Client: The site on this RNA 2',3'-cyclic phosphodiesterase from Rhodobacterales mixes greasy side chains and exposed backbone with charges of both signs. How can a nanobody cover the nonpolar parts without stranding polar groups away from water?

Target: MRAFIAISLPAPVRQQLADLREALPFGRPVPEENLHLTLAFLDDQPESLLRDLHEQLSLIRAEPFELSLCGLGIFGGPKPRALFAEVEESEPLLSLHREVRRAARRVDLTLPRERFRPHVTLARLPGQLSPLRARQLQLYLENHIAAPLPGFRVEDFTLFHSILGRDGARHEELATYPLSRDPAEG

Starting nanobody: QVQLQESGGGLVQPGGSLRLSCAASGRTIYILFMSWFRQAPGKEREFVATADWDDDQAFYADSVQGRFTVSRDNAKNTVYLQMNSLKPEDTAVYYCAILALGPGGTVKLYWGQGTQVTVSS

Computed backbone of the complex, before any changes:
């Protein structure tokens, strides 16, 4: 079962990002309903492992926090593969990421040792760009790099099943984990 | 931090030539596009030319096509603008701009301080 752990975006935020993405006249947009911030990619895992992971994730305690989008970026360098919105790092976000990775380690799931770069992928790009598309990308970035981006309060995170179909990937929620303040810590 | 420094501006007669340089210094980053813009007094900043980092592609505003040539020296992180057949309407402050990738793929736009070009008899 292919799975990942992510923060879902509220509908107004998804709509604003979809509108921002539509200004780029090429590429493959991420469907609005699929826009998310990945905390961990799990790849294909046995259901028994995901059941054990679910138990560990349910034990995570963290307060709701504000999340801000703060810039645009490109993965792939000179052969652009993805356009993304950058998420501002914050201690609550970094702490949640660490807790999620710790939960994975507790069920003997080894995740790649990569620096956490919080982001929301907006579109896939073809890599090799014609001169016209290279110019279109340059203009897009110049015109939108300073645009204000939305923020929102993070109140939960979700374990997703990713299903690859003819119409692209579909994401089904396996479990959602609310964030709440521990009253005893006050 | 990335810093841009333009040079090579000056006073030239109509029909003359100038060569502008823009050198990028600072942190190791990947430069996607190096571009030239200009701004005449009382007017909006306008695009002049761009070169992508792959060396094979340049793009020019219609007003300078055939008169201006952009080129690069990747070893020096420097872009050049060769301006030939200069006209009084080319009089402006010329700015270098780069779109660069920082750590993690974040895009940044950097501007130089500008260099004055004056075409006058």

Consultant: Its framework and first two binding loops mainly face a target helix around Ala134, Arg135 and Gln138, while its third loop, CDR3, runs along the target strand carrying Leu72 and Ile74. All structures and binding effects here are computed from modelled interfaces, not measured. Numbering is sequential along each chain, not by an antibody scheme.

Client: Each candidate makes replacements in the parent sequence, the best nanobody so far. Weaker or stronger with leucine in place of Gln57 and glutamine in place of Pro103?

Consultant: Weaker, by prediction. Leucine in CDR2 rests on the target's Pro131 just as Gln57 does, and the new CDR3 glutamine only grazes the target's Arg117. Losing proline may loosen the loop, but the contacts don't settle the cause.

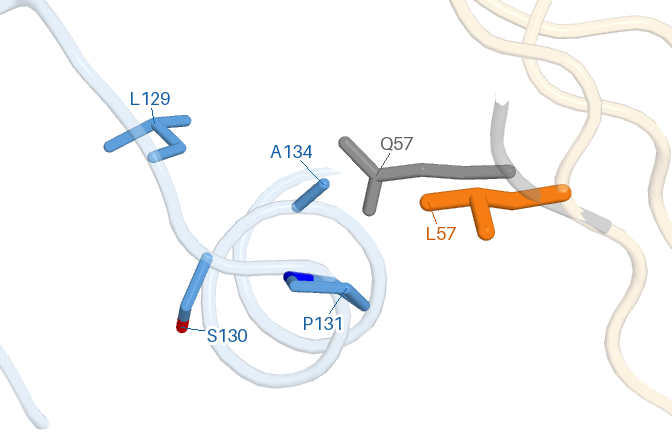
Leucine in place of Gln57 near Pro131 and Ala134, with the old side chain gray, the new one orange and target residues blue. The close-ups each come from a single predicted structure, whose polar contacts are dashed; the text counts only contacts that most of the models share.

Client: Is the interaction likely to be reinforced by tyrosine in place of Lys108?

Consultant: No, likely undermined. This CDR3 lysine just brushes the target's Ile145, and tyrosine finds no lasting partner. So small a contact change hardly explains the result.

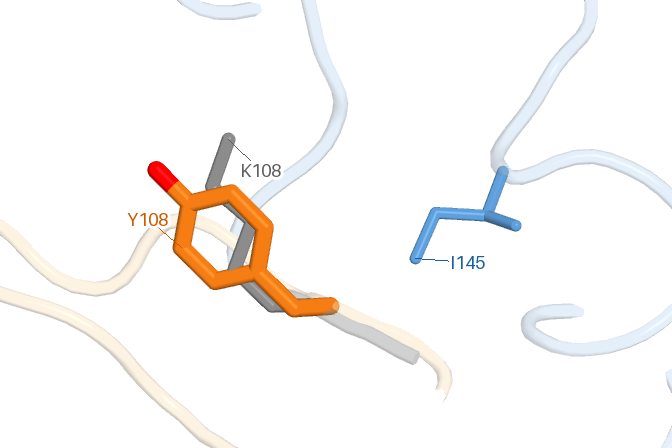
Tyrosine in place of Lys108, with the target's Ile145.

Client: Gain, loss or neutral for arginine in place of Leu99 with phenylalanine in place of Lys108?

Consultant: A large predicted loss, with no reliable binding arrangement. Leu99 in CDR3 lies against the target's Gln138, Leu141 and Glu142. A charge may sit badly beside Leu141, even with a glutamate nearby, though the ring at 108 could share the blame.

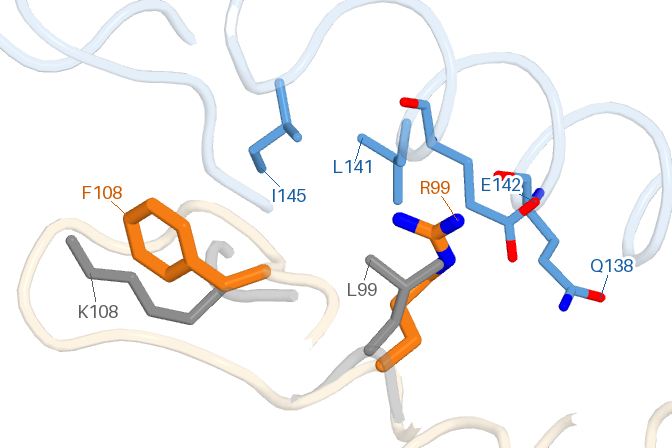
Arginine in place of Leu99 and phenylalanine in place of Lys108, laid onto the parent's pose near Gln138, Leu141, Glu142 and Ile145.

Client: Evaluate glutamine in place of Thr50 with histidine in place of Thr106.

Consultant: A much worse binder in the model, and its placement is uncertain. Thr50 in CDR2 hydrogen-bonds to the target's Gln138, and Thr106 in CDR3 to the target's Glu86. Either larger side chain might spoil that geometry.

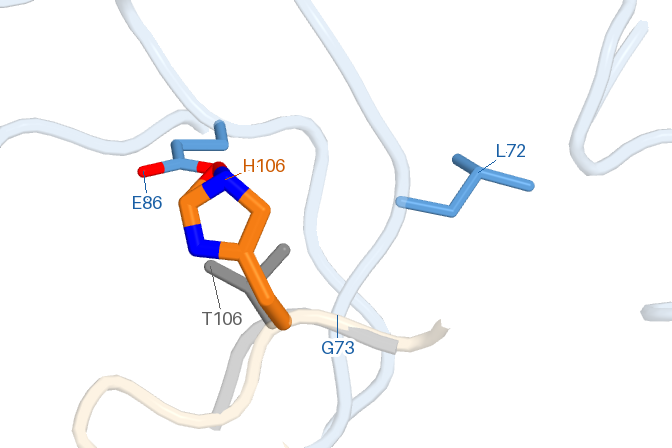
Histidine in place of Thr106, near the target's Leu72, Gly73 and Glu86.

Client: Do alanine in place of Phe59 and asparagine in place of Leu101 leave binding unchanged?

Consultant: No, predicted binding falls sharply, and no convincing complex emerges. Phe59 in CDR2 lies against the target's Arg135, and Leu101 in CDR3 against the target's Gly77. Both replacements remove nonpolar surface, which plausibly costs grip.

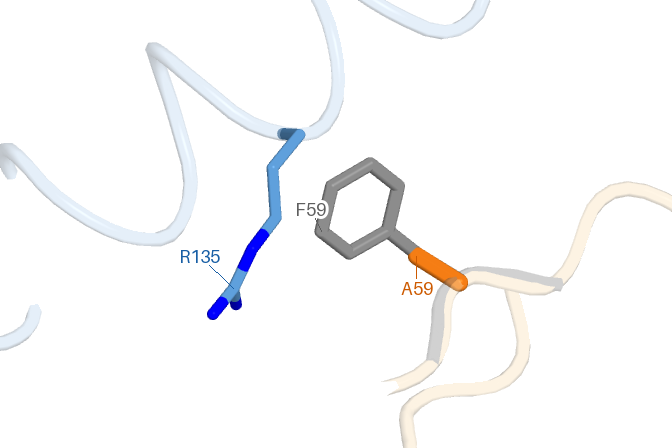
Alanine in place of Phe59, laid onto the parent's pose beside Arg135.

Client: How do threonine in place of Phe33 and isoleucine in place of Thr50 change binding?

Consultant: They are expected to erode it badly, leaving the docking unresolved. Phe33 in CDR1 covers the target's Ala134 and Gln138, and threonine may be too short and polar for that. Isoleucine also lacks the hydroxyl that Thr50 offers Gln138, so the effects can't be separated.

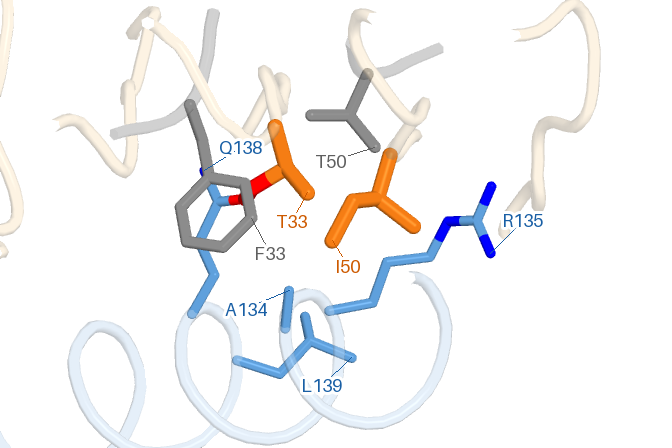
Threonine in place of Phe33 and isoleucine in place of Thr50, near the target's Ala134, Arg135 and Gln138.

Client: Weaker or stronger with isoleucine in place of Leu99 and arginine in place of Gly104?

Consultant: Stronger, as modelled, so this becomes the parent sequence. Isoleucine keeps leucine's partners. Gly104 in CDR3 only skims the target's Phe75, Phe84 and Arg117, whereas arginine forms salt bridges with its Glu86 and Glu89. The binder's Phe33 also reaches Leu137, its Leu101 reaches Ile74, and its Gln57 hydrogen-bonds to the backbone of Leu129. Charge pairing may help, but neither replacement is tested alone.

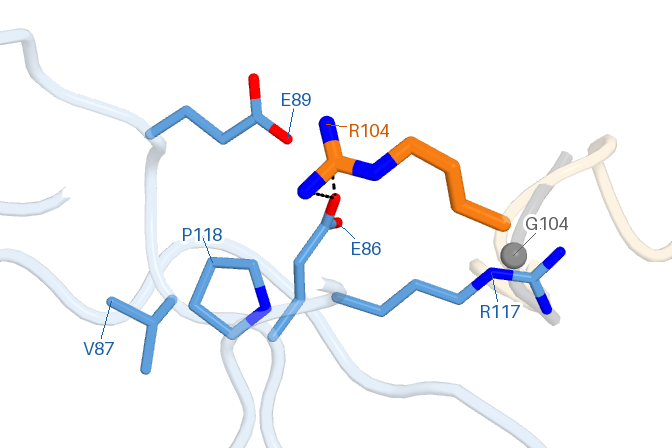
Arginine in place of Gly104, near the target's Glu86, Glu89 and Arg117.

Client: Is the interaction likely to be reinforced by tyrosine in place of Phe33?

Consultant: No, likely undermined severely, with no trustworthy fit. Phe33 nestles against the target's Ala134, Leu137 and Gln138. The only addition is a hydroxyl, which suggests this spot has little tolerance for extra length or polarity.

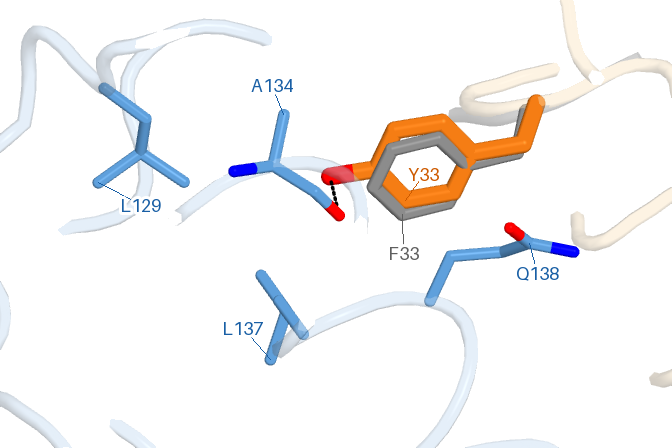
Tyrosine in place of Phe33, near the target's Ala134, Leu137 and Gln138.

Client: How would you label leucine in place of Phe33 with tyrosine in place of Ile99?

Consultant: A large predicted loss, without a credible arrangement. Both positions press on the target helix, 33 around Leu137 and 99 around Leu141. One side chain shrinks while the other grows bulkier and more polar, and this candidate alone can't say which matters.

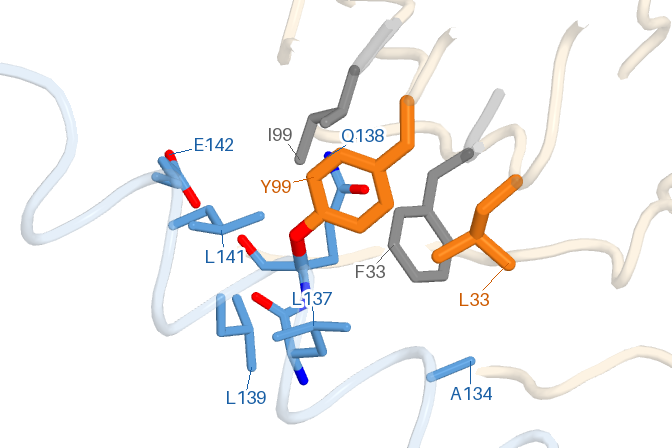
Leucine in place of Phe33 and tyrosine in place of Ile99, near the target's Leu137, Gln138 and Leu141.

Client: Better, worse or equivalent with serine in place of Thr50 and tyrosine in place of Arg104?

Consultant: About equivalent by prediction, and the parent sequence stays. Serine hydrogen-bonds to the target's Arg135 instead of Gln138. Tyrosine gives up the salt bridges, but lies against the target's Arg115 and Arg117 and hydrogen-bonds to the former. With other contacts coming and going, the trades may cancel, so those salt bridges look dispensable.

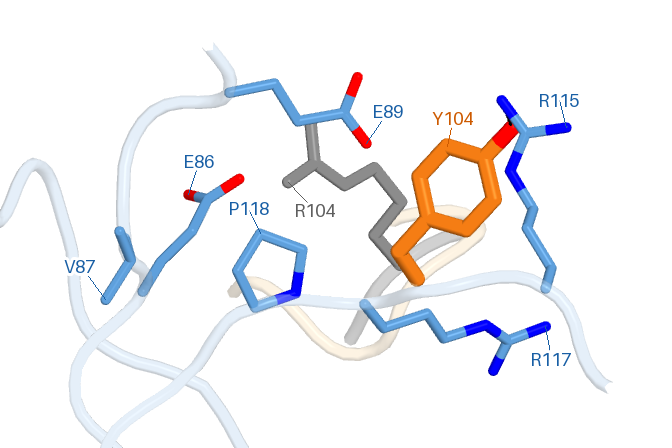
Tyrosine in place of Arg104, near the target's Glu86, Glu89, Arg115 and Arg117.

Client: Does leucine in place of Phe33, alone, leave binding unchanged?

Consultant: No, predicted binding goes up, and the leucine is carried forward. It touches the same target residues, Ala134, Leu137 and Gln138. The binder's Thr50 now settles against Ala134 and Arg135, while hydrogen bonds from its Ser35, Thr50 and Gln57 disappear. A smaller nonpolar side chain may let the surfaces nest better. This also points to tyrosine at 99 as the trouble in the earlier pairing.

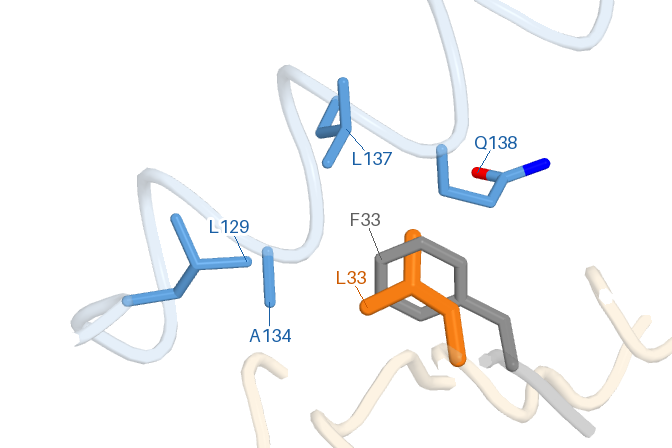
Leucine in place of Phe33, near the target's Ala134, Leu137 and Gln138.

Client: Briefly, what do glutamine in place of Thr50 and glutamate in place of Gly105 do?

Consultant: They erode predicted binding heavily, and the model can't place the nanobody with confidence. Thr50 sits against the target's Ala134, Arg135 and Gln138, where glutamine may be too long. Gly105 in CDR3 pairs backbone to backbone with the target's Ile74, and a charged side chain could disturb that too.

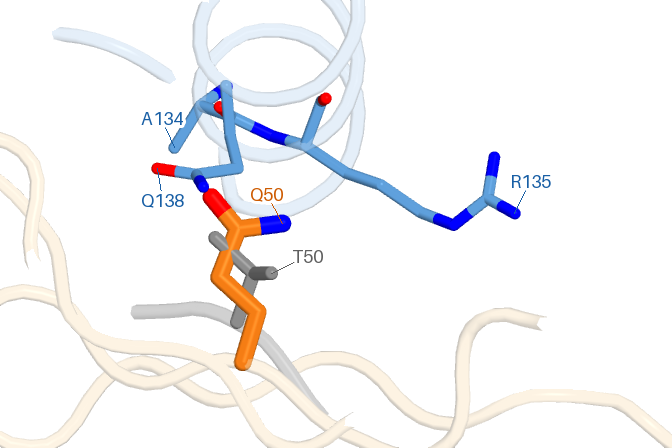
Glutamine in place of Thr50, near the target's Ala134, Arg135 and Gln138.

Client: Weaker or stronger with tryptophan in place of Asp54 and serine in place of Leu109?

Consultant: Far weaker in the prediction, with no settled orientation. Asp54 in CDR2 lightly touches the target's Pro78, and tryptophan could crowd that loop. Leu109 in CDR3 leans on the target's Glu142, which serine may be too short to reach.

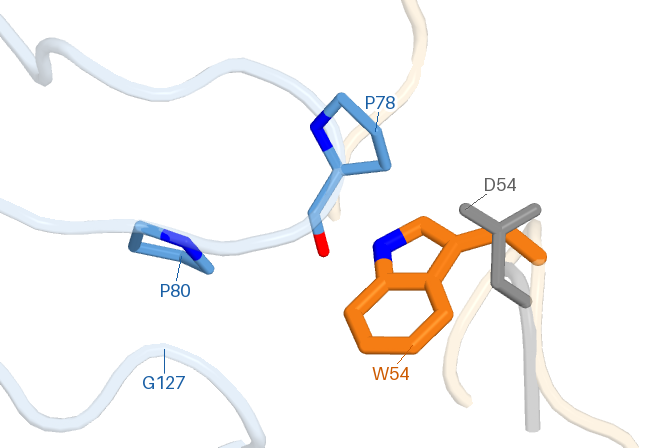
Tryptophan in place of Asp54, near the target's Pro78 and Pro80.

Client: Are tyrosine in place of Asp52 and tyrosine in place of Gly105 likely to reinforce the interaction?

Consultant: No, likely to undermine it greatly. Asp52 in CDR2 only grazes the target's Leu129 and Ala134, while tyrosine covers them and hydrogen-bonds to the backbone of Pro78. Tyr105 keeps the backbone bond to Ile74 and adds the target's Phe75, Phe84 and Arg117. But the binder's Thr50 loses Ala134 and Gln138, and its Leu101 loses Ile74. The rings may gain contact by displacing a better fit.

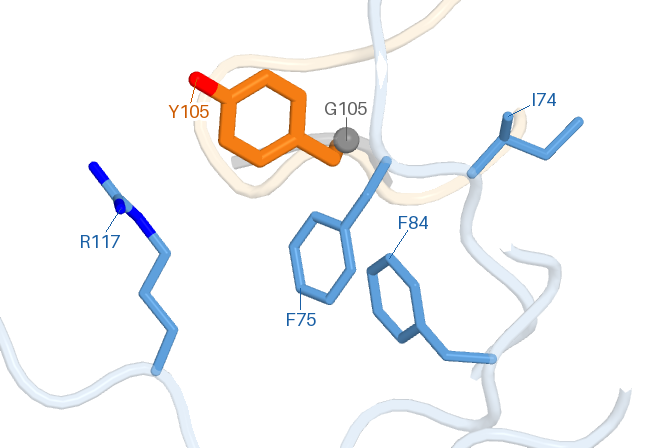
Tyrosine in place of Gly105, near the target's Ile74, Phe75, Phe84 and Arg117.

Client: Gain, loss or neutral for valine in place of Ala58 with leucine in place of Arg104?

Consultant: A large computed loss, with the arrangement in doubt. Ala58 in CDR2 just skims the target's Pro131. In the current parent sequence, Arg104 lies near the target's Arg115, a like charge, so removing it might seem helpful. Leucine may suit those polar surroundings poorly, or valine may disturb CDR2; the contacts don't decide.

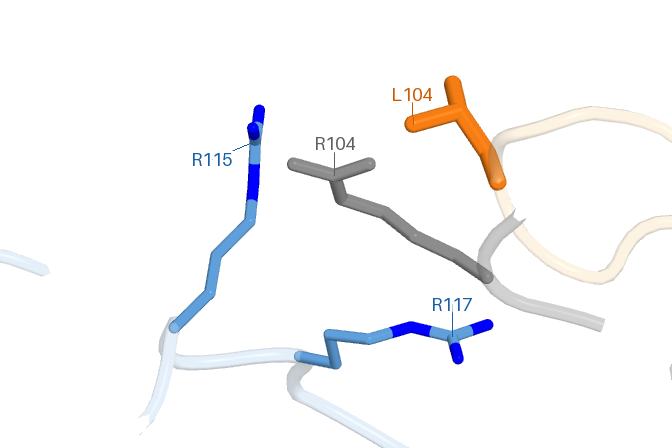
Leucine in place of Arg104, near the target's Arg115 and Arg117.

Client: Evaluate glycine in place of Asp56 with arginine in place of Thr106.

Consultant: A better binder by prediction, and the new parent sequence. Thr106 hydrogen-bonds to the target's Glu86. Arginine makes that a salt bridge, lies along Gly71 and hydrogen-bonds to the backbone of Cys70, so its length and charge seem well suited. Position 56 has no steady contact either way, but the binder's nearby Asp54 now rests on the target's Pro78, so glycine may contribute.

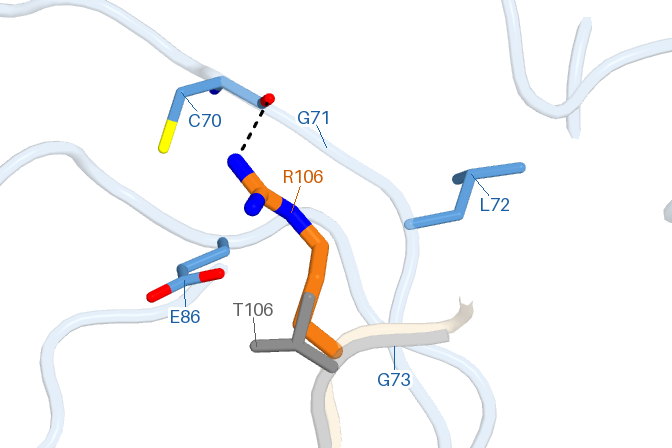
Arginine in place of Thr106, near the target's Cys70, Gly71 and Glu86.

Client: Does valine in place of Asp52 leave binding unchanged?

Consultant: Yes, about unchanged in the model, so it isn't kept. Both side chains only brush the target's Leu129 and Ala134, perhaps too lightly for their chemistry to matter, though the binder's Ile99 loses touch with Gln138.

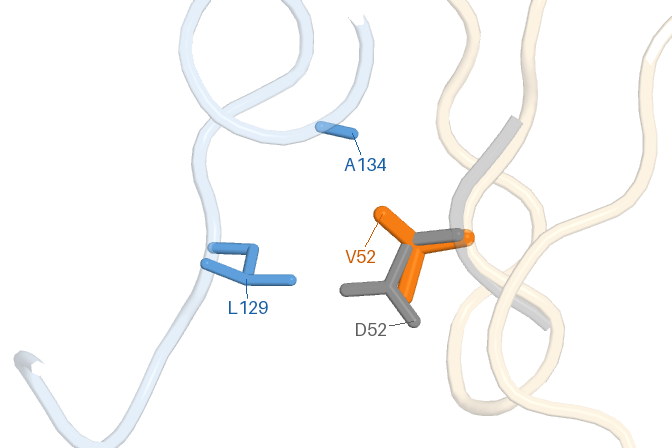
Valine in place of Asp52, near the target's Leu129 and Ala134.

Client: How do serine in place of Gln57 and aspartate in place of Leu109 change binding?

Consultant: They are predicted to erode it sharply, leaving no dependable placement. Gln57 by now only grazes the target's Pro131, but aspartate would put a negative charge where Leu109 meets the target's Glu142. Repulsion or lost packing is plausible, though serine's part is unknown.

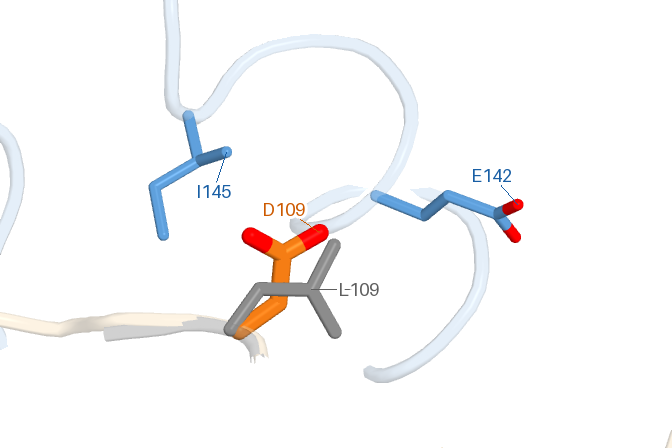
Aspartate in place of Leu109, near the target's Glu142 and Ile145.

Client: Which design comes out best overall?

Consultant: The one carrying Leu33, Gly56, Ile99, Arg104 and Arg106. It is predicted to bind far better than the start, with a confidently modelled interface.

Its sequence: QVQLQESGGGLVQPGGSLRLSCAASGRTIYILLMSWFRQAPGKEREFVATADWDDGQAFYADSVQGRFTVSRDNAKNTVYLQMNSLKPEDTAVYYCAIIALGPRGRVKLYWGQGTQVTVSS

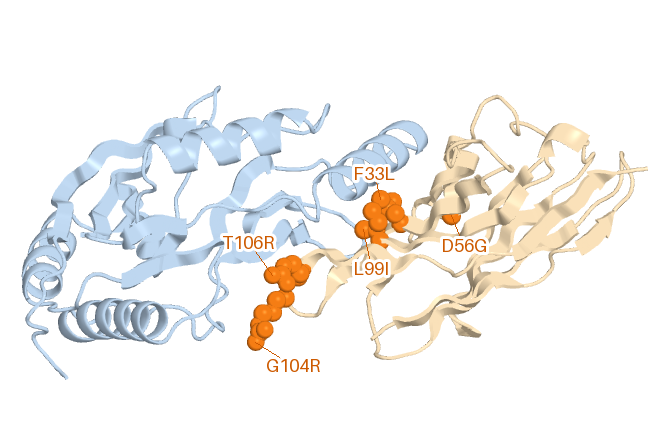
The final complex, with the target pale blue, the binder pale orange and side chains that differ from the start as orange spheres.

Client: So what does this target want from a binder?

Consultant: Along the target helix, the predictions favor medium-sized nonpolar side chains: leucine at binder position 33 against Ala134 and Leu137, isoleucine at 99 against Leu141, and leucine at 109 beside Glu142. They favor a small residue at 50 and retaining Phe47 and Phe59 against the target's Arg135.

Along the strand, they favor keeping the backbone bonds from the binder's Gly105 and Val107 to the target's Ile74 and Leu72, with Val107 and Leu101 supplying nonpolar cover. At the edges, the binder's Arg106 pairs with Glu86 and its Asp54 with Lys79. Position 104 appears to accept arginine or tyrosine.

They argue against tyrosine at 33 and aromatics at 108. More tentatively, since these replacements come in pairs, avoid bulk or charge at 99 and 105, larger residues at 50, and short polar ones at 109. Throughout, the predictions seem to favor a snug fit over simply adding contacts.